Mutating a minibinder against a Cajanus cajan F-box/kelch-repeat protein of the At3g06240 family

Target sequence: MTITKPCIFVHQGCIGLYFGDSLHWISFNWQTNAYVILAYNLLDSKFYHLNIPGKVELEKYTLCCLRNIRDCLTFCTVMRDENWDYMVDIWEMKEYGVHTSWTKLTSMQVSNKFPGYMLPACSSDDSIIFVNNETGVLATWNARDETLEYRNFDHVV

Starting binder: MTSAAERFLEAMERGEPSYTLTVPSDDPDEEASGPVEFENREFQISIFRDGDRRVIRARLLRR

Here is the predicted structure of the unmutated complex.
Amino acid sequence: MTITKPCIFVHQGCIGLYFGDSLHWISFNWQTNAYVILAYNLLDSKFYHLNIPGKVELEKYTLCCLRNIRDCLTFCTVMRDENWDYMVDIWEMKEYGVHTSWTKLTSMQVSNKFPGYMLPACSSDDSIIFVNNETGVLATWNARDETLEYRNFDHVV
Amino acid sequence: MTSAAERFLEAMERGEPSYTLTVPSDDPDEEASGPVEFENREFQISIFRDGDRRVIRARLLRR
Repeated sequence: MTITKPCIFVHQGCIGLYFGDSLHWISFNWQTNAYVILAYNLLDSKFYHLNIPGKVELEKYTLCCLRNIRDCLTFCTVMRDENWDYMVDIWEMKEYGVHTSWTKLTSMQVSNKFPGYMLPACSSDDSIIFVNNETGVLATWNARDETLEYRNFDHVV
Repeated sequence: MTSAAERFLEAMERGEPSYTLTVPSDDPDEEASGPVEFENREFQISIFRDGDRRVIRARLLRR
């Protein structure tokens, strides 16, 4: 069975994540016609498939990514809703490899005053930083207090 | 196997321009390819089967 990386996401939000003993990618399973998380375990040299949270909802999303937040595998989606606001969902797999342990940490609506769309740009141990691709507006979600903070993104080196 | 994984990870930590690891494999013929971010560097990773061997290749994309 051959599984290739999806190429339909706008940002190519296909940057793989090294987490635990494995490399992880969001990928498309052609046999099931569904997105999965493809994991390659470096210790035993084997592939494993993990479910994404709410996979029916992912087919409506334009962007997604994987992150390591507070030592948990974290799945983030950014999608434009019917009112043209951005909806950001953040999910955490509380027990690695246990698909029923996916837990939604937050669902945030971000104002439609930003042309373009918000891209997950980077992360730290407890935060995810989003950058608007047209305005440079920066939004930071902090996992410890579950707050979203907006700032102007300055393109200063 | 642990040693092989350690050498692969050490090569990525050092930022080597390319590194190839080959291990014995009888697993199903499955493969993956794509960029991976590791310690502020980006590598193109390719994992494929060549006969009875599994090949894992990393190539540094950013200097």

Every structure and binding outcome here is a computed prediction, with no measurement behind it.

The first trial puts leucine in place of Met1, and the binder is predicted to hold the target about as tightly as the parent sequence does. Methionine, at the binder's tip, rests against target Leu43, while leucine finds no lasting partner. That contact appears dispensable, and the parent stays.

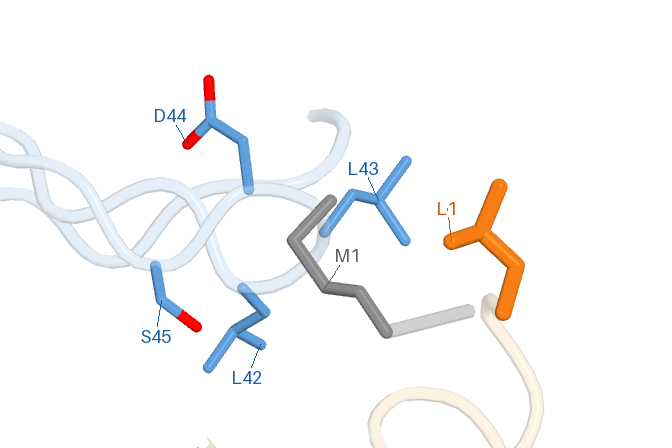
Leucine in place of Met1 near target Leu42 and Leu43, with the old side chain gray, the new one orange and target residues blue. Here and below, any dashes link polar atoms that lie close in one sampled model; the description keeps to bonds found in a majority of the models.

Glutamine in place of Ala5 reads as a non-event for predicted binding. This helix position keeps its contacts with target Leu42 and Leu43 and adds hydrogen bonds to Ser45 and the Leu42 backbone. These may only replace bonds to water. Ala5 stays.

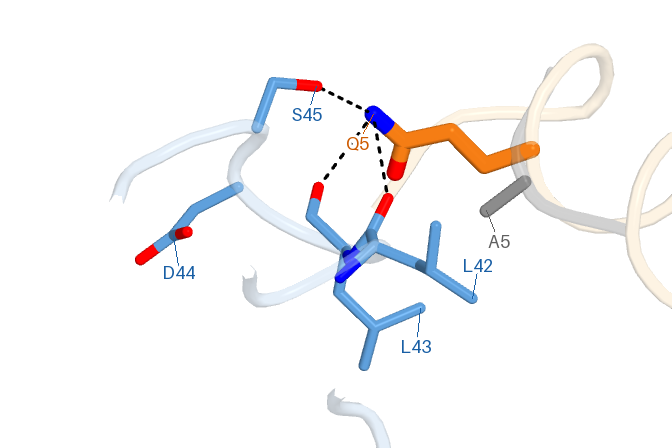
Glutamine in place of Ala5, with target Leu42, Leu43 and Ser45.

Alanine in place of Met1, tyrosine in place of both Phe38 and Ile47, and lysine in place of Arg54: probable severe impairment. The model cannot place this variant reliably. In the parent, Phe38 meets target Tyr18, Ile47 lies against target Trp25, Tyr40 and Phe47, and Arg54 shares the last two. Tyrosine at 47 could crowd that aromatic patch, but no mutation is isolated.

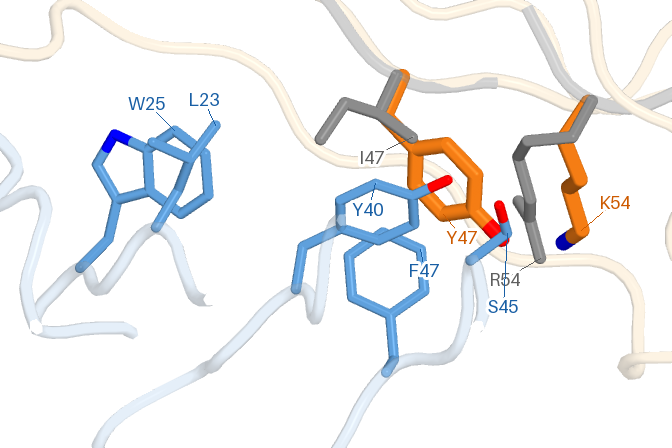
Tyrosine in place of Ile47 and lysine in place of Arg54, laid onto the parent's pose near target Trp25, Tyr40 and Phe47.

With glutamine in place of Ser33, isoleucine in place of Pro35, histidine in place of Phe38 and tyrosine in place of Ile45, the modelled grip is looser than the parent's. Position 33 stays out of steady contact, and His38 still meets target Tyr18. Position 35 keeps its backbone bond to target Gly16 but loses Ile15 and a backbone bond to Trp25, while position 45 moves from Trp25 to Leu23. Weaker engagement of Trp25 may outweigh the contacts gained around target Leu17 and Tyr18.

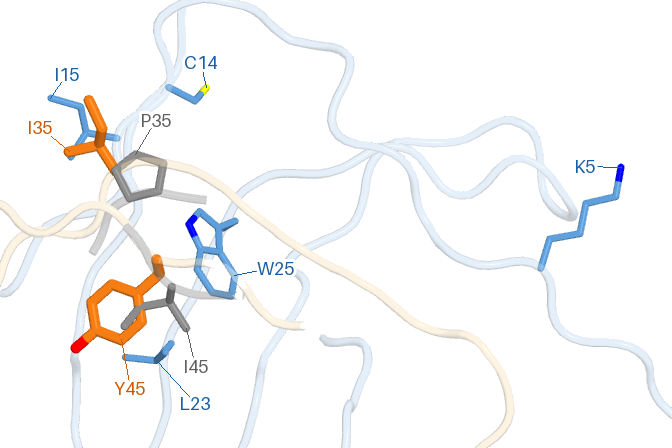
Isoleucine in place of Pro35 and tyrosine in place of Ile45, with target Ile15, Leu23 and Trp25.

Isoleucine in place of Met1, glycine in place of Asp27, tyrosine in place of Gly34 and methionine in place of Ile45 amount to a large predicted loss. No trustworthy binding mode emerges. In the parent, Asp27 touches target Lys46, Gly34 grazes target Trp25, and Ile45 leans on that same ring. There may be no room for tyrosine at 34, though the other mutations could contribute.

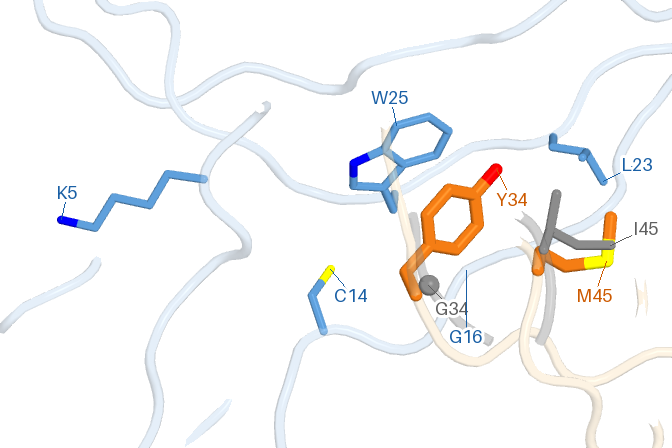
Tyrosine in place of Gly34 and methionine in place of Ile45, with target Gly16, Leu23 and Trp25.

Histidine in place of Glu31: probable wash. Glutamate in this loop only brushes target Leu38 and Phe47, and histidine only brushes Ile8 and Phe47. Neither seems to contribute much, and the parent is kept.

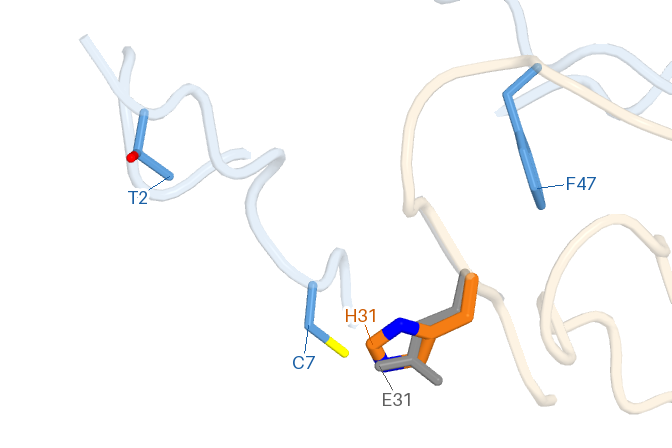
Histidine in place of Glu31, with target Thr2, Cys7 and Phe47.

After arginine in place of Glu31, alanine in place of Val36, phenylalanine in place of Arg54 and leucine in place of Ile56, the binder is expected to hold on far more loosely. Its position on the target becomes uncertain. Alanine would cover less of target Gly16 and Trp25 than Val36 does, and the mutations at 54 and 56 both reshape the surface facing target Tyr40. Their effects cannot be separated.

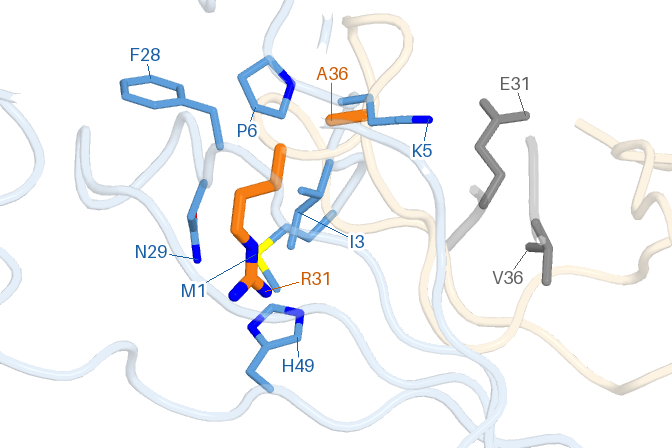
Alanine in place of Val36 and arginine in place of Glu31, laid onto the parent's pose, with target Lys5, Pro6 and Phe28.

Histidine in place of Phe38, now alone, is a predicted loss for binding. Both rings contact target Tyr18. Elsewhere, binder Val36 gains target Leu17 while binder Leu9 loses target Leu42. The smaller, more polar ring may support this parent's helix contacts less well. Phe38 stays.

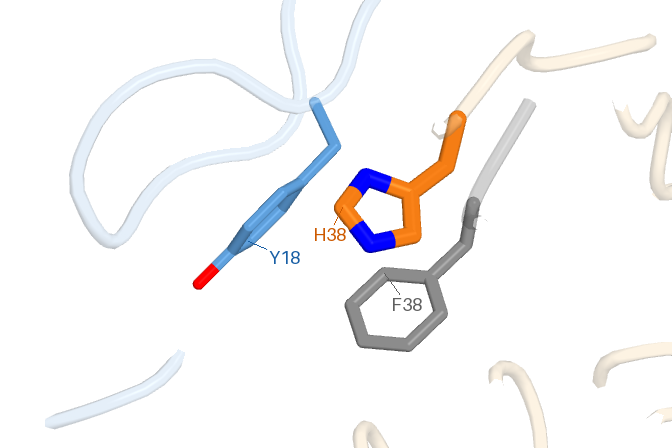
Histidine in place of Phe38, beside target Tyr18.

Aspartate in place of Glu30: probably no change in binding. The shorter loop side chain keeps target Phe47 but drops the hydrogen bond to target His49, which therefore seems to be worth little. The parent stands.

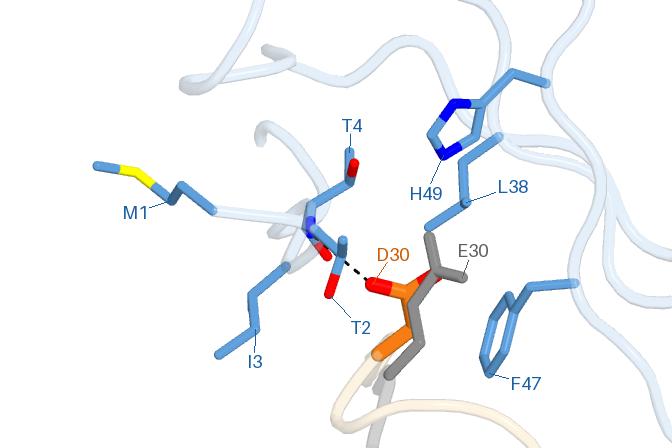
Aspartate in place of Glu30, with target Leu38, Phe47 and His49.

With tryptophan in place of Asp29, leucine in place of Ala32, threonine in place of Gly34 and glutamine in place of Pro35, the predicted hold is far weaker than the parent's. The model finds no dependable arrangement. Asp29 has no steady partner in the parent, but positions 32, 34 and 35 run along target Trp25. Enlarging them together may keep the binder's second strand from reaching target Gly16.

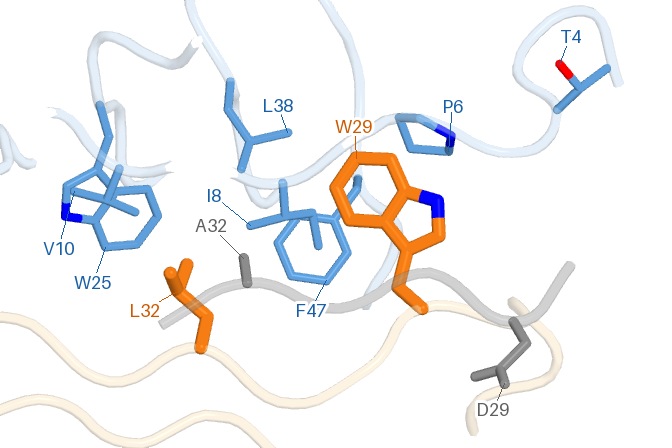
Tryptophan in place of Asp29 and leucine in place of Ala32, laid onto the parent's pose near target Pro6, Trp25 and Phe47.

Asparagine in place of Phe8, glutamine in place of Glu31, histidine in place of Pro35 and alanine in place of Val36 make a heavy loss for modelled binding. The placement is too uncertain to read contacts from. The set removes the helix ring that meets target Leu42 and alters the strand residues lying on target Ile15, Gly16 and Trp25. Lost nonpolar contact in both regions is a plausible cause.

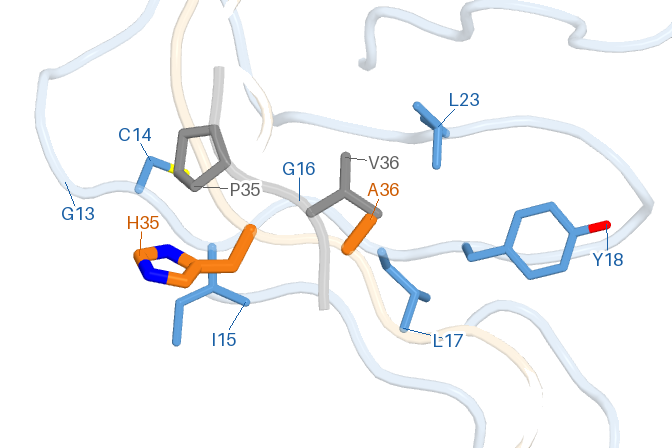
Histidine in place of Pro35 and alanine in place of Val36, laid onto the parent's pose near target Ile15, Gly16 and Leu17.

Isoleucine in place of both Leu9 and Glu30, with valine in place of both Ala32 and Ile56: probable improvement. Position 9 keeps target Leu42 and trades Tyr18 for Asp21 and Leu43, while binder Met12 and Glu13 take up target Tyr18, Glu13 with a hydrogen bond. Ile30 keeps target Phe47 without the His49 bond. Val32 adds target Pro6 to Trp25 and Phe47, and Val56 still meets target Tyr40.

Some contacts go, including binder Pro35's backbone bond to target Trp25. More nonpolar surface around target Phe47 may explain the net gain, but the credit belongs to the set. All four mutations enter the parent sequence.

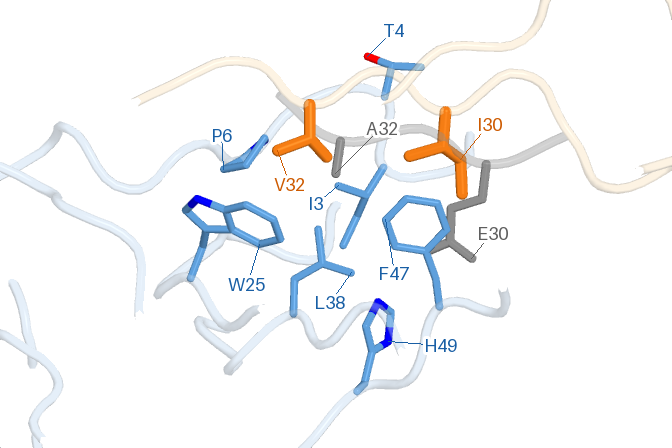
Valine in place of Ala32 and isoleucine in place of Glu30, with target Pro6, Trp25 and Phe47.

With leucine in place of Glu37, the binder is predicted to hold on more tightly than the new parent does. The backbone bonds to target Gly16 and Tyr18 persist, and the side chain now lies against target Leu17. This likely adds hydrophobic contact to an existing strand pairing. The gain comes even though binder Ile9 loses target Leu43, Met12 loses target Tyr18, and Glu13 loses its hydrogen bond. Leu37 is carried forward.

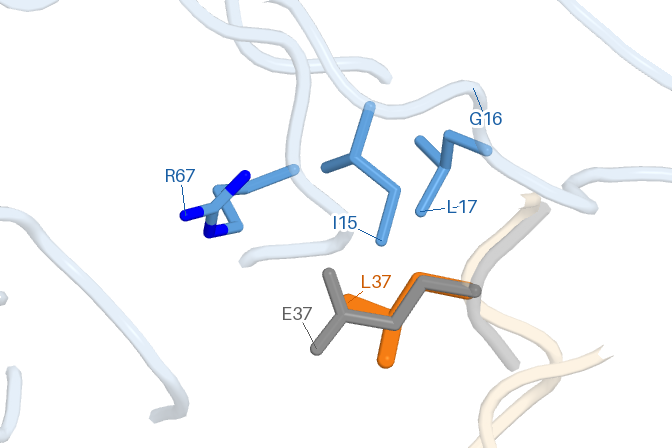
Leucine in place of Glu37, with target Gly16, Leu17 and Arg67.

Histidine in place of Phe38, tried on this parent, is neutral for predicted binding. The ring still meets target Tyr18, and the helix contacts lost in the previous trial return. The same mutation cost binding earlier, when a helix contact was lost, so its effect seems to depend on the surrounding residues. Phe38 is retained.

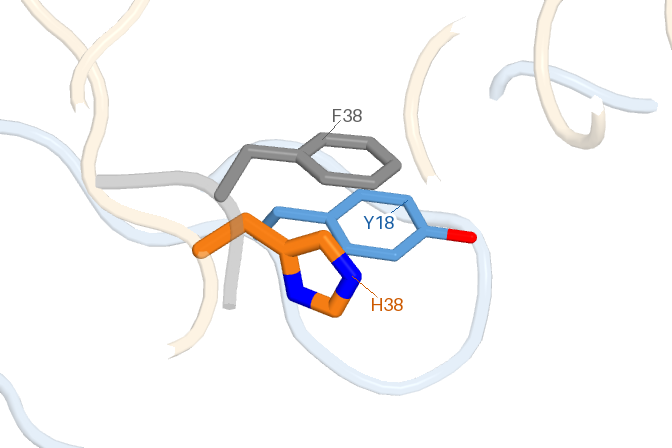
Histidine in place of Phe38 in the updated parent, beside target Tyr18.

Glycine in place of Glu31, isoleucine in place of Val36, leucine in place of Phe38 and tyrosine in place of Val56: probable major impairment. No credible docking results. In the parent, Glu31 merely skims target Lys5, whereas Val36 fits against target Gly16, Leu17 and Trp25, Phe38 against Tyr18, and Val56 against Tyr40. Extra bulk at 36 or 56, or the missing ring at 38, could each be responsible.

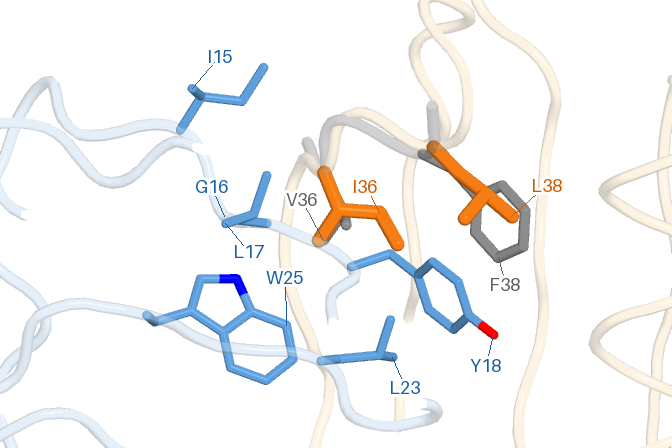
Isoleucine in place of Val36 and leucine in place of Phe38, laid onto the parent's pose near target Leu17, Tyr18 and Trp25.

After valine in place of Arg54, the computed grip is about the same as the parent's. Arginine reaches from the fourth strand to target Tyr40 and Phe47, while valine only grazes Tyr40. The long side chain appears optional, perhaps because binder Ile47 covers both rings in the parent. Arg54 stays.

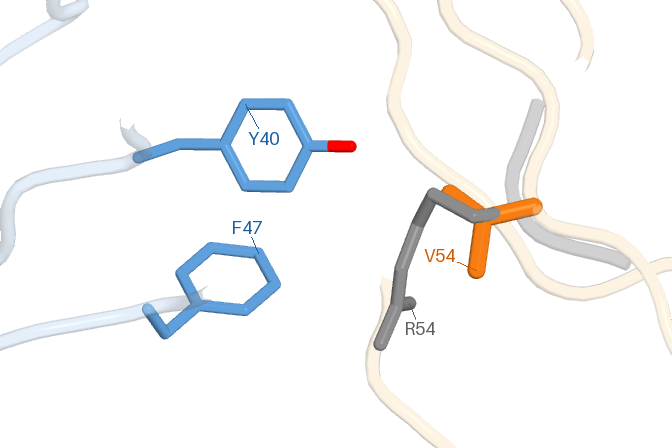
Valine in place of Arg54, with target Tyr40 and Phe47.

Glutamate in place of Val56 is a large loss for predicted binding. The position leaves target Tyr40 and the binder shifts. Binder Leu21 picks up Tyr40, but Ile9, Leu37 and Glu42 lose target Leu42, Leu17 and Ile15, respectively. Isoleucine and valine both sit against Tyr40, so the likely problem is the cost of burying a charge there.

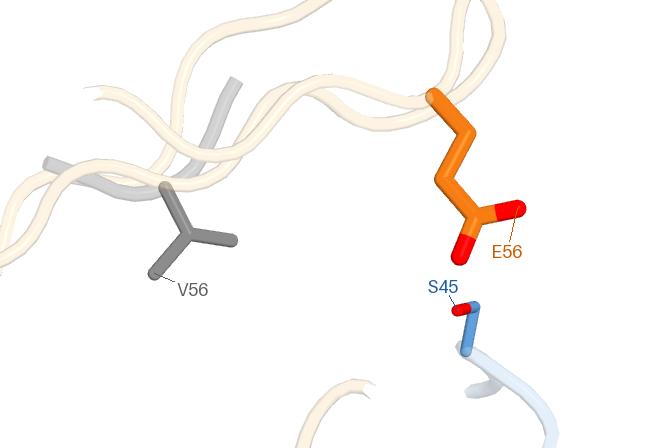
Glutamate in place of Val56 near target Ser45, with the old binder laid onto the new pose.

Serine in place of Val36: probable impairment. Serine still touches target Gly16 and hydrogen-bonds to the backbone of Gly16 and Leu17. It gives up valine's nonpolar contacts with target Leu17 and Trp25, however, and binder Leu37 also loses Leu17. The new bonds apparently do not repay the lost packing.

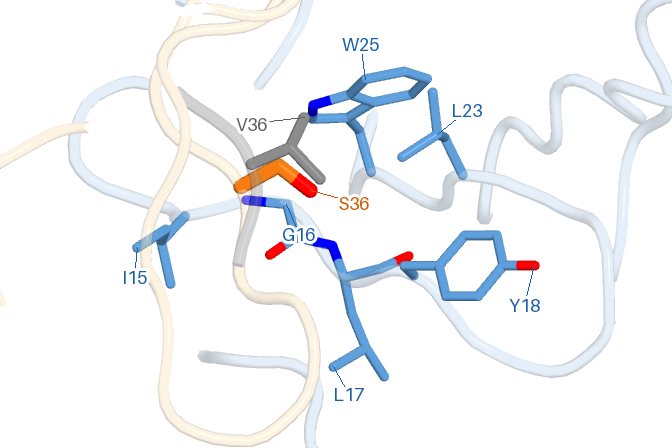
Serine in place of Val36, with target Gly16, Leu17 and Trp25.

With leucine in place of Val36, phenylalanine in place of Leu37, glutamate in place of Phe38 and arginine in place of Ile47, the binder is predicted to hold on far more loosely than the parent does. The model cannot settle on a complex. The set enlarges side chains on the paired strand and puts charges where the parent meets target Tyr18, Trp25, Tyr40 and Phe47. Either could disrupt the fit.

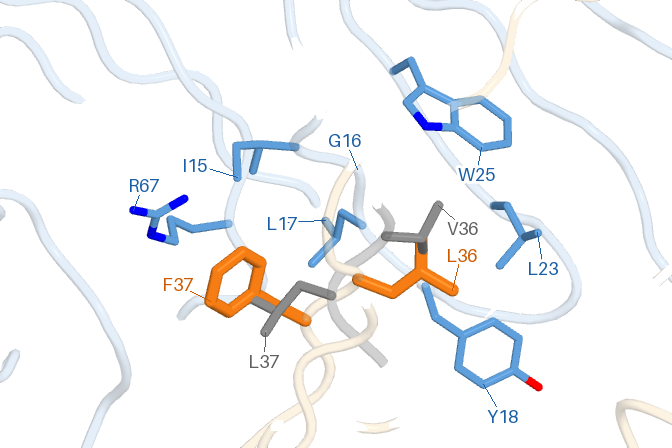
Leucine in place of Val36 and phenylalanine in place of Leu37, with target Leu17, Tyr18 and Trp25.

The best design overall carries Ile9, Ile30, Val32, Leu37 and Val56. It is predicted to bind better than the starting binder, with a confidently modelled interface.

Final binder: MTSAAERFIEAMERGEPSYTLTVPSDDPDIEVSGPVLFENREFQISIFRDGDRRVVRARLLRR

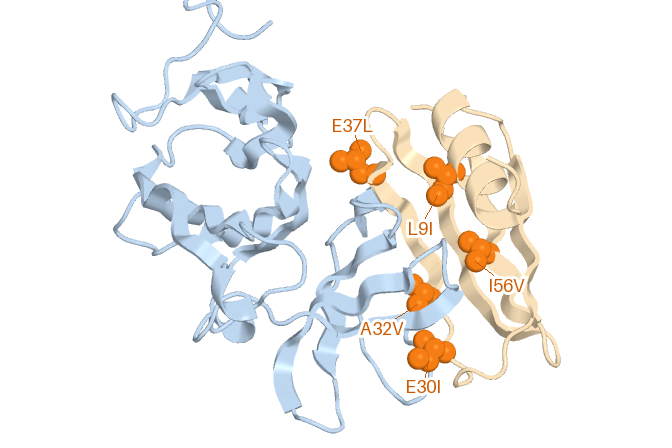
The final complex, with the target pale blue, the binder pale orange and side chains that differ from the start as orange spheres.

The predictions favor a binder strand that pairs with the backbone of target Gly16 and Tyr18 and carries nonpolar side chains. Here that means Pro35 against target Ile15, Val36 against Leu17 and Trp25, Leu37 against Leu17, and a ring at 38 against Tyr18, with phenylalanine the safer choice. They also favor aliphatic residues at binder positions 30, 32, 47 and 56 over the target's Trp25, Tyr40 and Phe47, though the choices at 30, 32 and 47 are never isolated. On the helix, Ala5, Phe8 and Ile9 cover target Leu42 and Leu43.

Binder positions 1, 31 and 54 tolerate the single mutations tried, and side-chain hydrogen bonds at 5 and 30 bring no clear predicted benefit. The predictions argue against a negative charge at 56, a small polar residue at 36 and, less specifically, combinations that add bulk or charge against the target's aromatic patch.